The target is a globin domain-containing protein from Rhabditida: MVVNTDLLKKHASQYKMGRDTAAEYHKQLFTLHPDLAEPYGAEDIDPDSLVRSQKFMMYGSSELQYFFRLPTVFGDDRQWRSALGSFKEHYDDVGFPLEKFNKVTDAFLAAMAKNAGGVTPEQKKGWEELLSKAYADMKSWGWY

The starting design is a 64-residue minibinder: GKKVLEVFEKMSDEELDEFFELANKARENPKLRELFLAFFSADQLDLSEEEVRAIYEYAKRIFQ

In silico complex, binder last:
């Protein structure tokens, strides 16, 4: 598997984090996968309202930062495992079931499409491969 | 997350804008990135709200 991590790092740098963009990932996640709102206590919340939620500005800024770190450590096995370990610890704290991590990619790409200047086919393929590798590695390590 | 959320919820709009400016810089600055990761891991590290705020204030001071 070949992942163009420089392309993905550049794509991540285009996402300007702000009060109007921080919650977009969770808006997309709960729109596309409503069952994943429950661990966040958001199952009865309209996803369109999340952009005004300081709670989801906080969750968004942390989880997007975890996503954006992944291409920076891909290829260094120790740092890769450490970065995914931090992501897992965050999910354990939230109550997000790690076996559902394969459901996050379409929401992440939707947020990137909106707030990182769009998503080219090469960018889409790269993120899909990177996150699929993360999911597979976490399973091989017994984390889910 | 409750300690971090409590710090976040006390921020004014101006303070949130400042926070996100630093968060944007953290993607290209490894030292600042590690401070932000520590900030978001504070509840797993059993840090007090005051200790969480201290991490953020340190990050602001270093980056100016």
């Amino acid at each position: 598997m070949v992942v163009n991590t420089d392309l993905l790092k550049k794509h991540a740098s285009q996402y300007k984090m702000g009060r109007d963009t921080a919650a977009e990932y969770h808006k997309q996640l709960f729109t596309l996968h409503p069952d994943l709102a429950e661990p966040y206590g958001a199952e009865d919340i309209d996803p369109d309202s999340l952009v005004r939620s300081q709670k989801f500005m906080m969750y968004g800024s942390s989880e997007l930062q975890y996503f954006f770190r992944l291409p920076t450590v891909f290829g260094d096995d120790r740092q890769w495992r450490s970065a995914l370990g931090s992501f897992k610890e965050h999910y354990d704290d939230v109550g997000f079931p790690l076996e559902k991590f394969n459901k996050v990619t379409d929401a992440f790409l939707a947020a990137m499409a909106k707030n990182a200047g769009g998503v080219t086919p090469e960018q889409k393929k790269g993120w899909e491969e990177l996150l699929s590798k993360a999911y597979a590695d976490m399973k091989s390590w017994g984390w889910y | 997350g409750k300690k971090v959320l409590e710090v976040f919820e006390k921020m004014s709009d101006e303070e949130l804008d400042e926070f996100f400016e630093l968060a944007n810089k953290a993607r290209e600055n490894p030292k600042l990135r590690e401070l932000f990761l520590a900030f978001f891991s504070a509840d797993q590290l059993d840090l007090s709200e005051e200790e969480v705020r201290a991490i953020y204030e340190y990050a602001k001071r270093i980056f100016q």

The site centres on target Met57 and Met58, which lie against the binder's first helix. The second helix follows the target loop from Tyr15 to Arg19, and the third meets a helical face running from target Ser61 to Arg69. All structures and binding effects described here come from computation rather than measurement. Each variant is built on the current lead, the best design so far.

## Variant 1

The Asn24Ala, Arg33Gln and Phe36His variant is predicted to be a far worse binder than the starting design. Binder Asn24 rests against target Lys16 and Met17 and hydrogen bonds to the Met17 backbone, which an alanine side chain cannot do. That is the likeliest cost, since binder His36 still meets target Gln65 and binder Gln33 removes a positive charge near target Arg69.

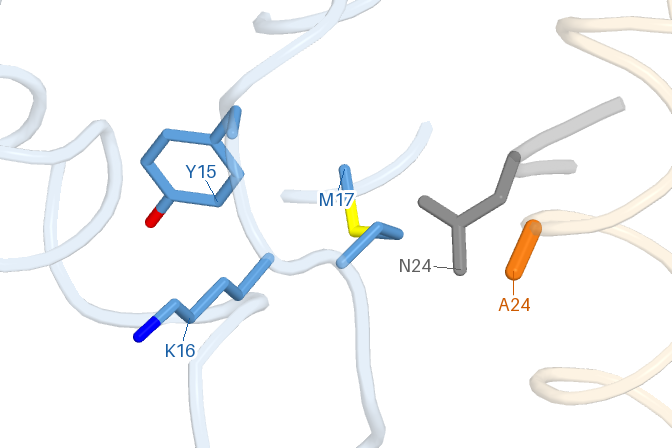
Asn24Ala beside target Tyr15, Lys16 and Met17, with the old side chain gray, the new one orange and target residues blue. Only one of the repeated predictions is pictured each time, with dashes for its possible hydrogen bonds; the description keeps to bonds found in a majority of the models.

## Variant 2

Phe8Val, Met11Ile and Glu34Gln are expected to render the binder far less potent than the current lead. In the first helix, binder Phe8 spans target Met57 and Met58, whereas valine reaches only Met58. Binder Gln34 gives up the salt bridge to target Arg69, and either loss could matter. Binder position 11 only grazes the target with either side chain.

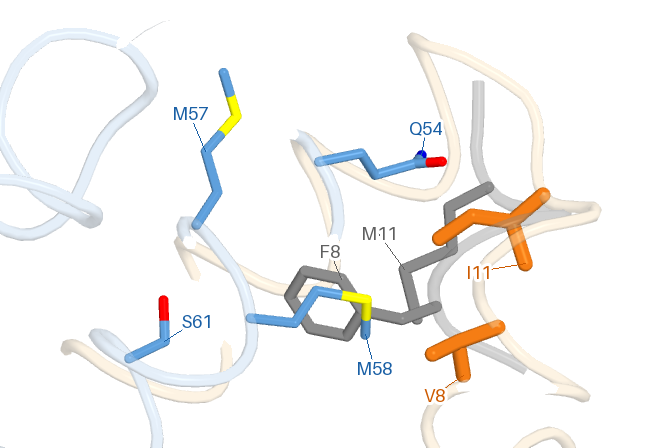
Phe8Val and Met11Ile near target Gln54, Met57 and Met58.

## Variant 3

Introducing Phe20Tyr, Asn24His and Glu28Gln greatly decreases predicted affinity. Binder Tyr20 keeps the ring's place on the target loop and adds hydrogen bonds to target Ser61 and the Met57 backbone. Binder His24, however, loses its hold on the loop, and position 28 stays out of contact. The new bonds apparently cannot make up for losing the asparagine.

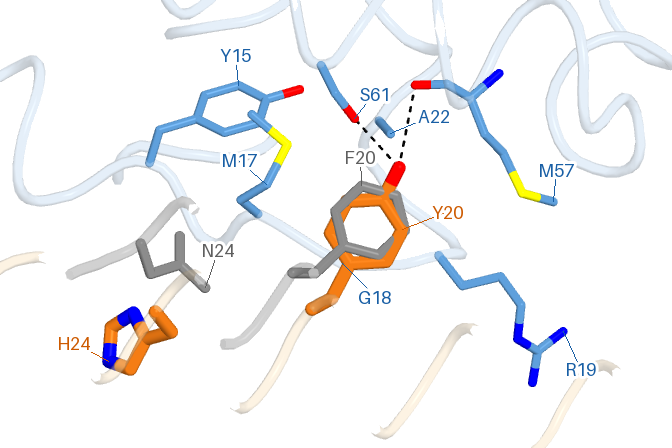
Phe20Tyr and Asn24His with target Met17, Arg19, Met57 and Ser61.

## Variant 4

As modelled, the Phe8Leu and Glu9Leu variant may well bind less tightly than the current lead. Binder Leu9 gains packing against target Gln54, but binder Leu8, like valine before it, holds target Met58 and misses Met57. Hydrophobicity alone seems insufficient here, perhaps because it takes a broad ring to cover the methionine pair.

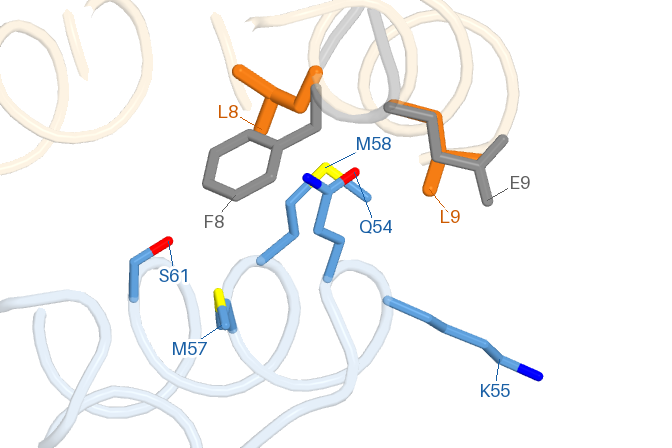
Phe8Leu and Glu9Leu beside target Gln54, Met57 and Met58.

## Variant 5

With Phe20Asp, Asn24Leu and Ala26Asn, the binder is computed to bind far more weakly than the current lead. It cannot be placed reliably on the target, so its new contacts are unknown. Plausibly, a carboxylate is a poor substitute for the ring lying on target Met17, Gly18, Arg19 and Ala22, while leucine cannot supply the hydrogen bond of binder Asn24.

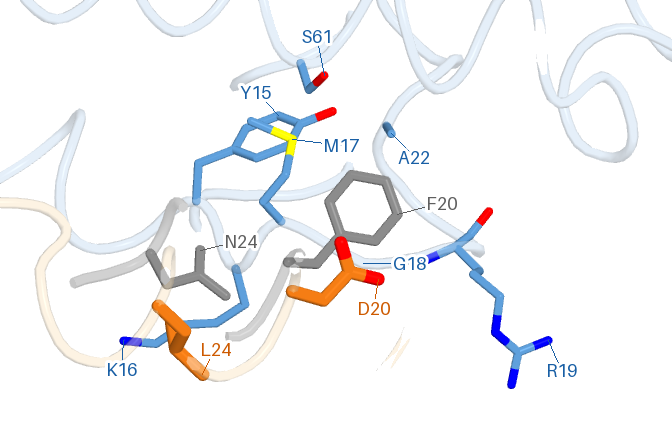
Phe20Asp and Asn24Leu, overlaid on the earlier design's pose, near target Tyr15 to Arg19.

## Variant 6

Following Ala26Val, Glu28Asn and Phe36Arg, predicted affinity decreases. Binder Phe36, in the third helix, lies against target Gln65, which arginine only brushes. Binder Val26 and Asn28 offer little contact in return. Binder Leu37 also loses target Tyr66, and binder Phe40 loses target Ser61, suggesting that this helix sits less snugly.

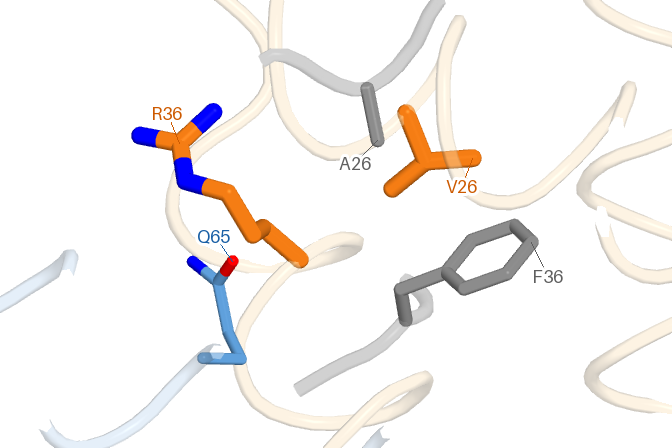
Phe36Arg and Ala26Val near target Gln65, with the old binder overlaid on the new pose.

## Variant 7

The Gly1Met and Ala23Leu variant is predicted to be a better binder, and it becomes the current lead. Binder Met1 keeps its backbone hydrogen bond to target Asp93 and lays a side chain against target Met58, Tyr59 and His90. Binder Ala23 scarcely reaches target Gln65, whereas leucine fits against Met17, Ser61 and Gln65. Both replacements appear to fill unused space, though their shares cannot be separated.

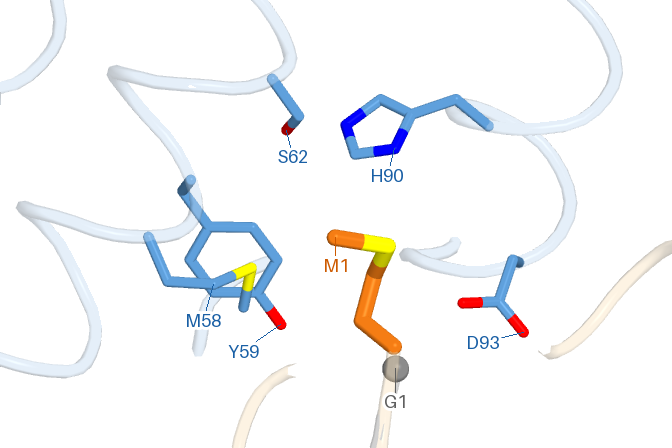
Gly1Met among target Met58, Tyr59, His90 and Asp93.

## Variant 8

Leu5Tyr, Glu9Gln and Arg27Gln are expected to make the binder more potent, and all three are carried forward. Binder Tyr5 retains the leucine's contacts with target Lys55 and Met58 and extends to Gln54, which binder Gln9 only skims. Binder Gln27 trades a hydrogen bond to the target Tyr15 backbone for packing on target Ser13, while staying on Phe68. Broader packing may explain the gain.

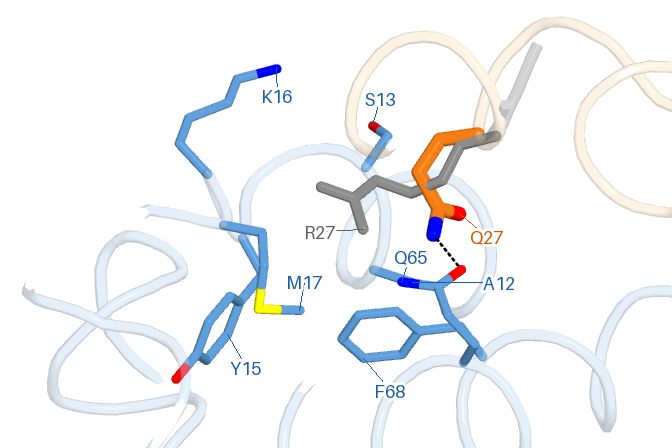
Arg27Gln beside target Ser13, Tyr15 and Phe68.

## Variant 9

Introducing Leu16Lys, Phe40Met and Ser41Asn decreases computed affinity. Binder Lys16 hydrogen bonds to target Gln54 but brings a positive charge alongside target Arg19. Binder Met40 keeps target Ser62 and exchanges Ser61 for Met58, while binder Asn41 preserves a hydrogen bond to target Tyr66. Charge repulsion or loss of the ring could be responsible.

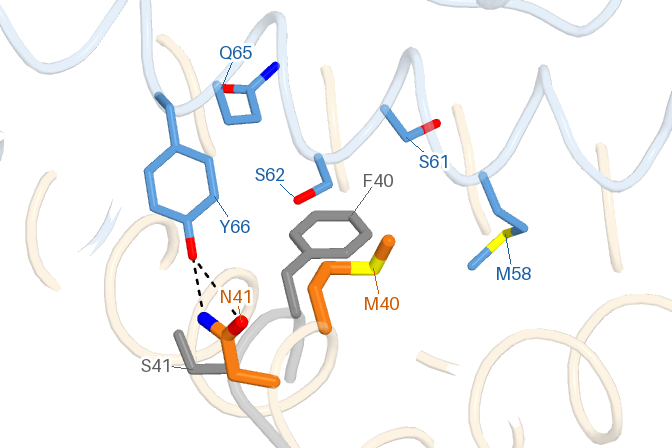
Phe40Met and Ser41Asn with target Met58, Ser61, Ser62 and Tyr66.

## Variant 10

The Leu23Pro, Gln27Leu and Asp43Leu variant may well bind far less tightly than the current lead, according to the prediction. Binder Pro23 still meets target Met17 and Ser61, but proline probably strains the second helix. Binder Leu27 loses target Ser13, and binder Met1 loses its packing. Removing binder Asp43 from beside the like-charged target Asp93 does not rescue the combination.

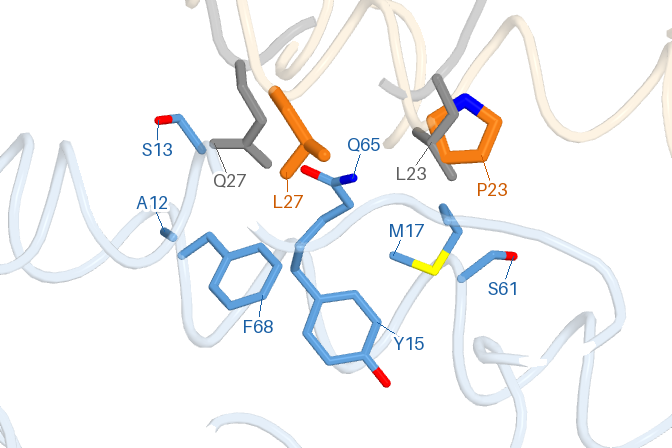
Gln27Leu and Leu23Pro near target Ser13, Met17, Gln65 and Phe68.

## Variant 11

With Phe8Tyr, Leu37Arg and Phe40Ala, the binder is modelled to bind far more weakly. Binder Tyr8 keeps the phenylalanine's contacts, so suspicion falls on the third helix. There, binder Arg37 replaces packing on target Tyr66 and Arg69 with a like charge close to Arg69, and binder Ala40 is too short to cover target Ser61 and Ser62.

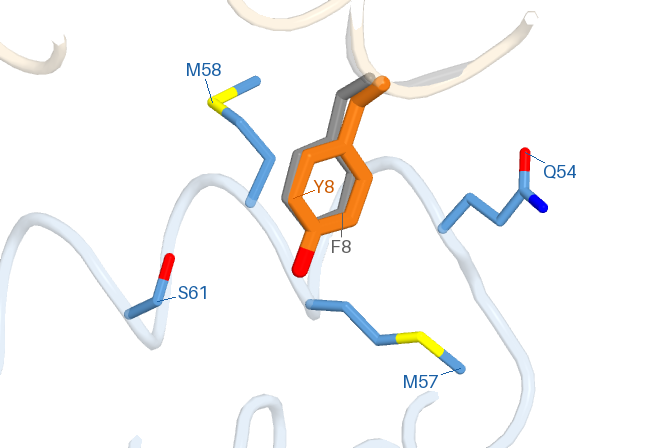
Phe8Tyr against target Gln54, Met57 and Met58.

## Variant 12

Following Met1Leu, Phe20Val and Leu23Gly, predicted affinity falls steeply. Binder Leu1 keeps target Tyr59 and His90 but lets go of Met58 and Asp93. Binder Val20 loses target Met17 and Ala22 while picking up Met57, and binder Gly23 offers just backbone hydrogen bonding to target Gln65. Thinner packing around target Met17 is a likely contributor.

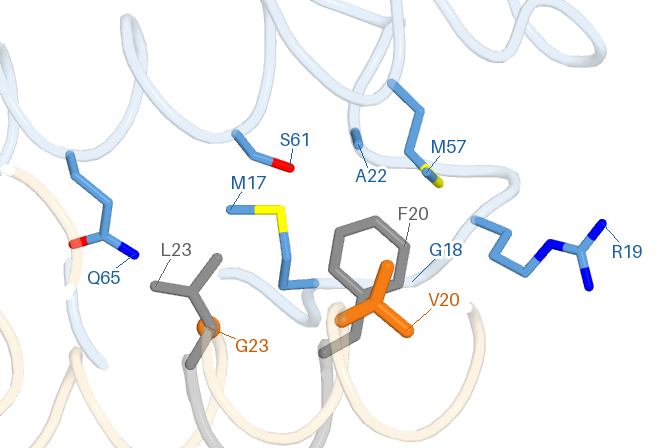
Phe20Val and Leu23Gly with target Met17, Ala22, Met57 and Gln65.

## Variant 13

The Phe8Gln and Arg33Ile variant is predicted to be a far worse binder than the current lead. Binder Gln8 touches target Gln54 and Met58 but misses Met57, and binder Tyr5 comes away from Met58. Since binder position 33 makes only marginal contact before and after, the probable cause is the loss of the ring over the methionines.

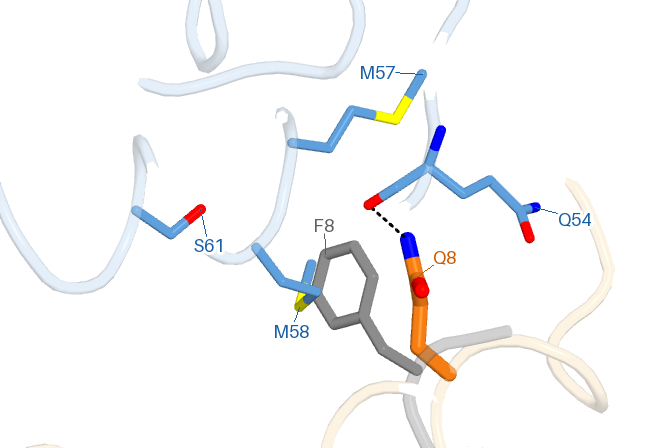
Phe8Gln beside target Gln54, Met57 and Met58.

## Variant 14

Met1Val, Phe19His and Asn24Val are expected to leave the binder far less potent. Binder Val1 stays on target Tyr59 but no longer reaches Met58 or His90. Binder Val24 still touches target Met17, without the backbone hydrogen bond or the Lys16 contact. These losses seem to outweigh a new hydrogen bond from binder His19 to target Ser61.

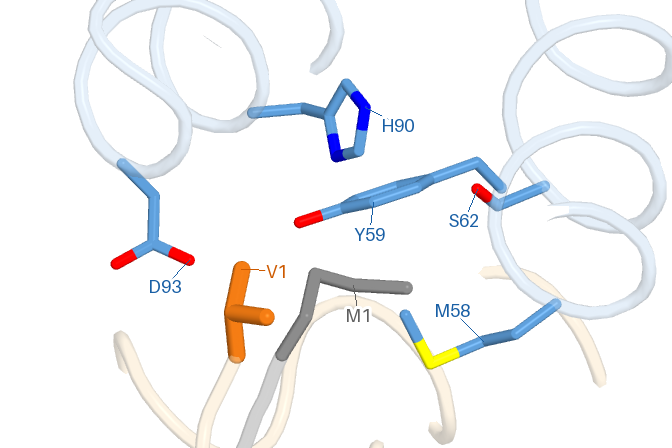
Met1Val among target Met58, Tyr59, His90 and Asp93.

## Variant 15

Introducing Val4Ile, Asp13Trp and Phe20Val sharply decreases modelled affinity. Binder Ile4 stays on target Met58. Binder Trp13 gives up a salt bridge to target Arg19 but spreads over Arg19, Arg52, Ser53, Gln54 and Met57. Binder Val20 loses target Arg19 and Ala22 while gaining Met57. The tryptophan's added surface apparently cannot compensate for the missing Phe20 ring and salt bridge.

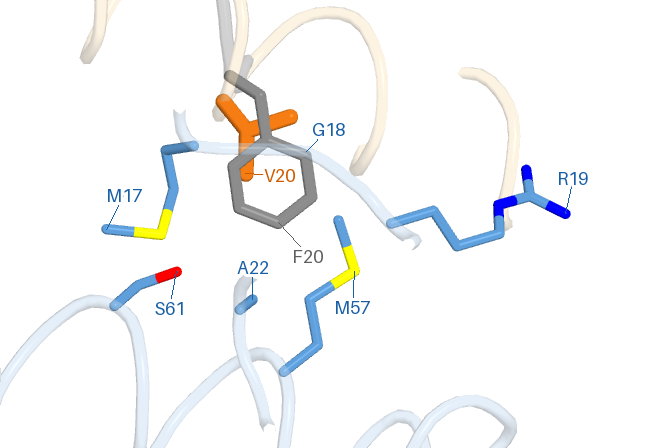
Phe20Val near target Met17, Gly18, Arg19 and Ala22.

## Variant 16

As computed, the Asp13Ser, Leu16Gln and Arg53Tyr variant may well bind more tightly, and it becomes the current lead. Binder Gln16 hydrogen bonds to target Arg19 and Gln54, polar residues that leucine merely leans on, which may be the better chemical match. Binder Ser13 exchanges its salt bridge for a backbone hydrogen bond to that arginine, and binder Tyr53 makes no lasting contact. Binder Phe19 and Phe20 also settle onto target Met58, although binder Met1 loses its bond to target Asp93.

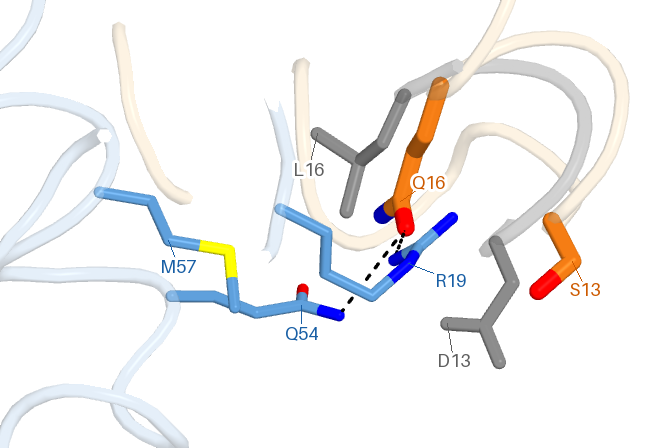
Leu16Gln and Asp13Ser with target Arg19, Gln54 and Met57.

## Variant 17

With Arg33Tyr and Phe40Asn, the binder is predicted to bind more weakly. In the current lead, binder Arg33 hydrogen bonds to target Gln65 and lies against Arg69; tyrosine touches them without that bond. Binder Asn40 bonds to target Gln65 instead but uncovers Ser61, and binder Glu34 loses its salt bridge. The lost ring or ion pair may account for the decline.

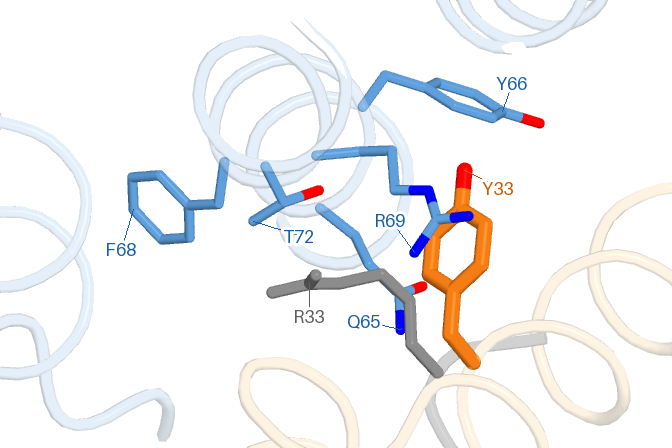
Arg33Tyr beside target Gln65, Phe68 and Arg69.

## Variant 18

Following Gln9Met, Ala26Leu and Gln27Val, expected affinity drops a long way. Binder Met9 keeps target Gln54, but the shorter binder Val27 loses target Phe68. Binder Leu26 now meets target Gln65, while binder Leu23 and Arg33 lose their contacts with it, so the added bulk may displace useful neighbours.

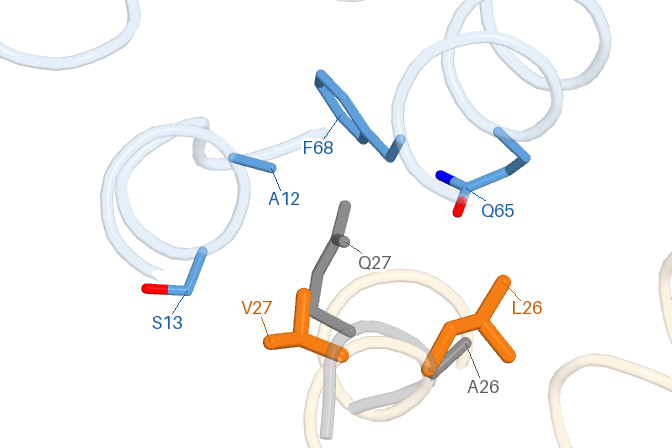
Gln27Val and Ala26Leu near target Ser13, Gln65 and Phe68.

## Variant 19

The Tyr5Phe, Arg33Phe and Glu34Asp variant is predicted to be about as good a binder as the current lead, which stays in place. Binder Phe5 keeps target Lys55 and Met58 and adds Tyr59. Binder Phe33 lies on target Gln65 and Arg69 without a hydrogen bond, and binder Asp34 loses the salt bridge. Those polar contacts are either dispensable or offset by the new packing.

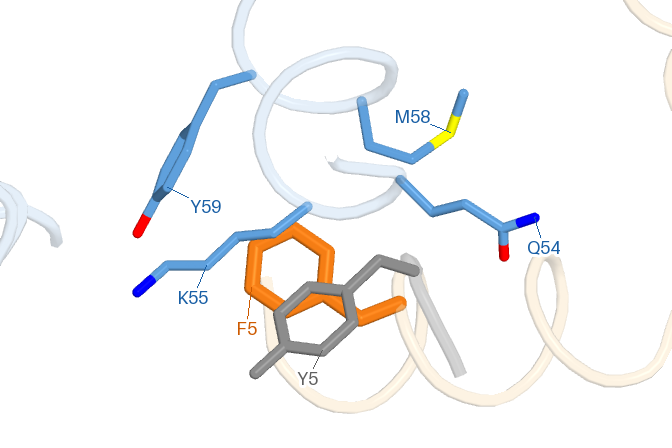
Tyr5Phe with target Lys55, Met58 and Tyr59.

## What this target wants

The best design overall is variant 16: MKKVYEVFQKMSSEEQDEFFELLNKAQENPKLRELFLAFFSADQLDLSEEEVYAIYEYAKRIFQ

It carries Gly1Met, Leu5Tyr, Glu9Gln, Asp13Ser, Leu16Gln, Ala23Leu, Arg27Gln and Arg53Tyr. It is predicted to bind far better than the starting design, with a confidently modelled interface.

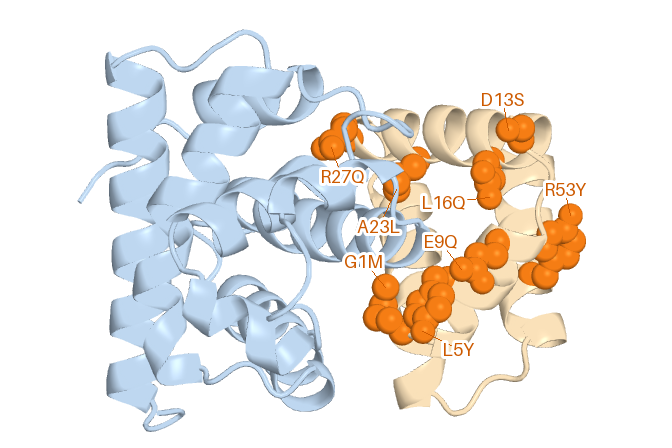
The final complex, with the target pale blue, the binder pale orange and side chains that differ from the start as orange spheres.

Because replacements always come in groups, preferences at single positions are inferences. The predictions favor generous hydrophobic cover over the target's methionines: binder Phe8 across target Met57 and Met58, binder Phe20 and Leu23 around target Met17, and a long binder Met1 reaching target Met58, Tyr59 and His90. Either tyrosine or phenylalanine appears to suit binder position 5. On the third helix, they favor binder Leu37 against target Tyr66 and Arg69, and binder Phe40 over target Ser61 and Ser62.

Around that core, the predictions favor neutral amides: binder Asn24 bonding to the target Met17 backbone, binder Gln16 bridging target Arg19 and Gln54, and binder Gln27 between target Ser13 and Phe68. Binder positions 33 and 34 look more forgiving. The predictions argue against removing the rings at binder positions 8, 20 and 40, replacing Asn24, putting proline or glycine at 23, or placing positive charge at 16 or 37, beside the target's arginines.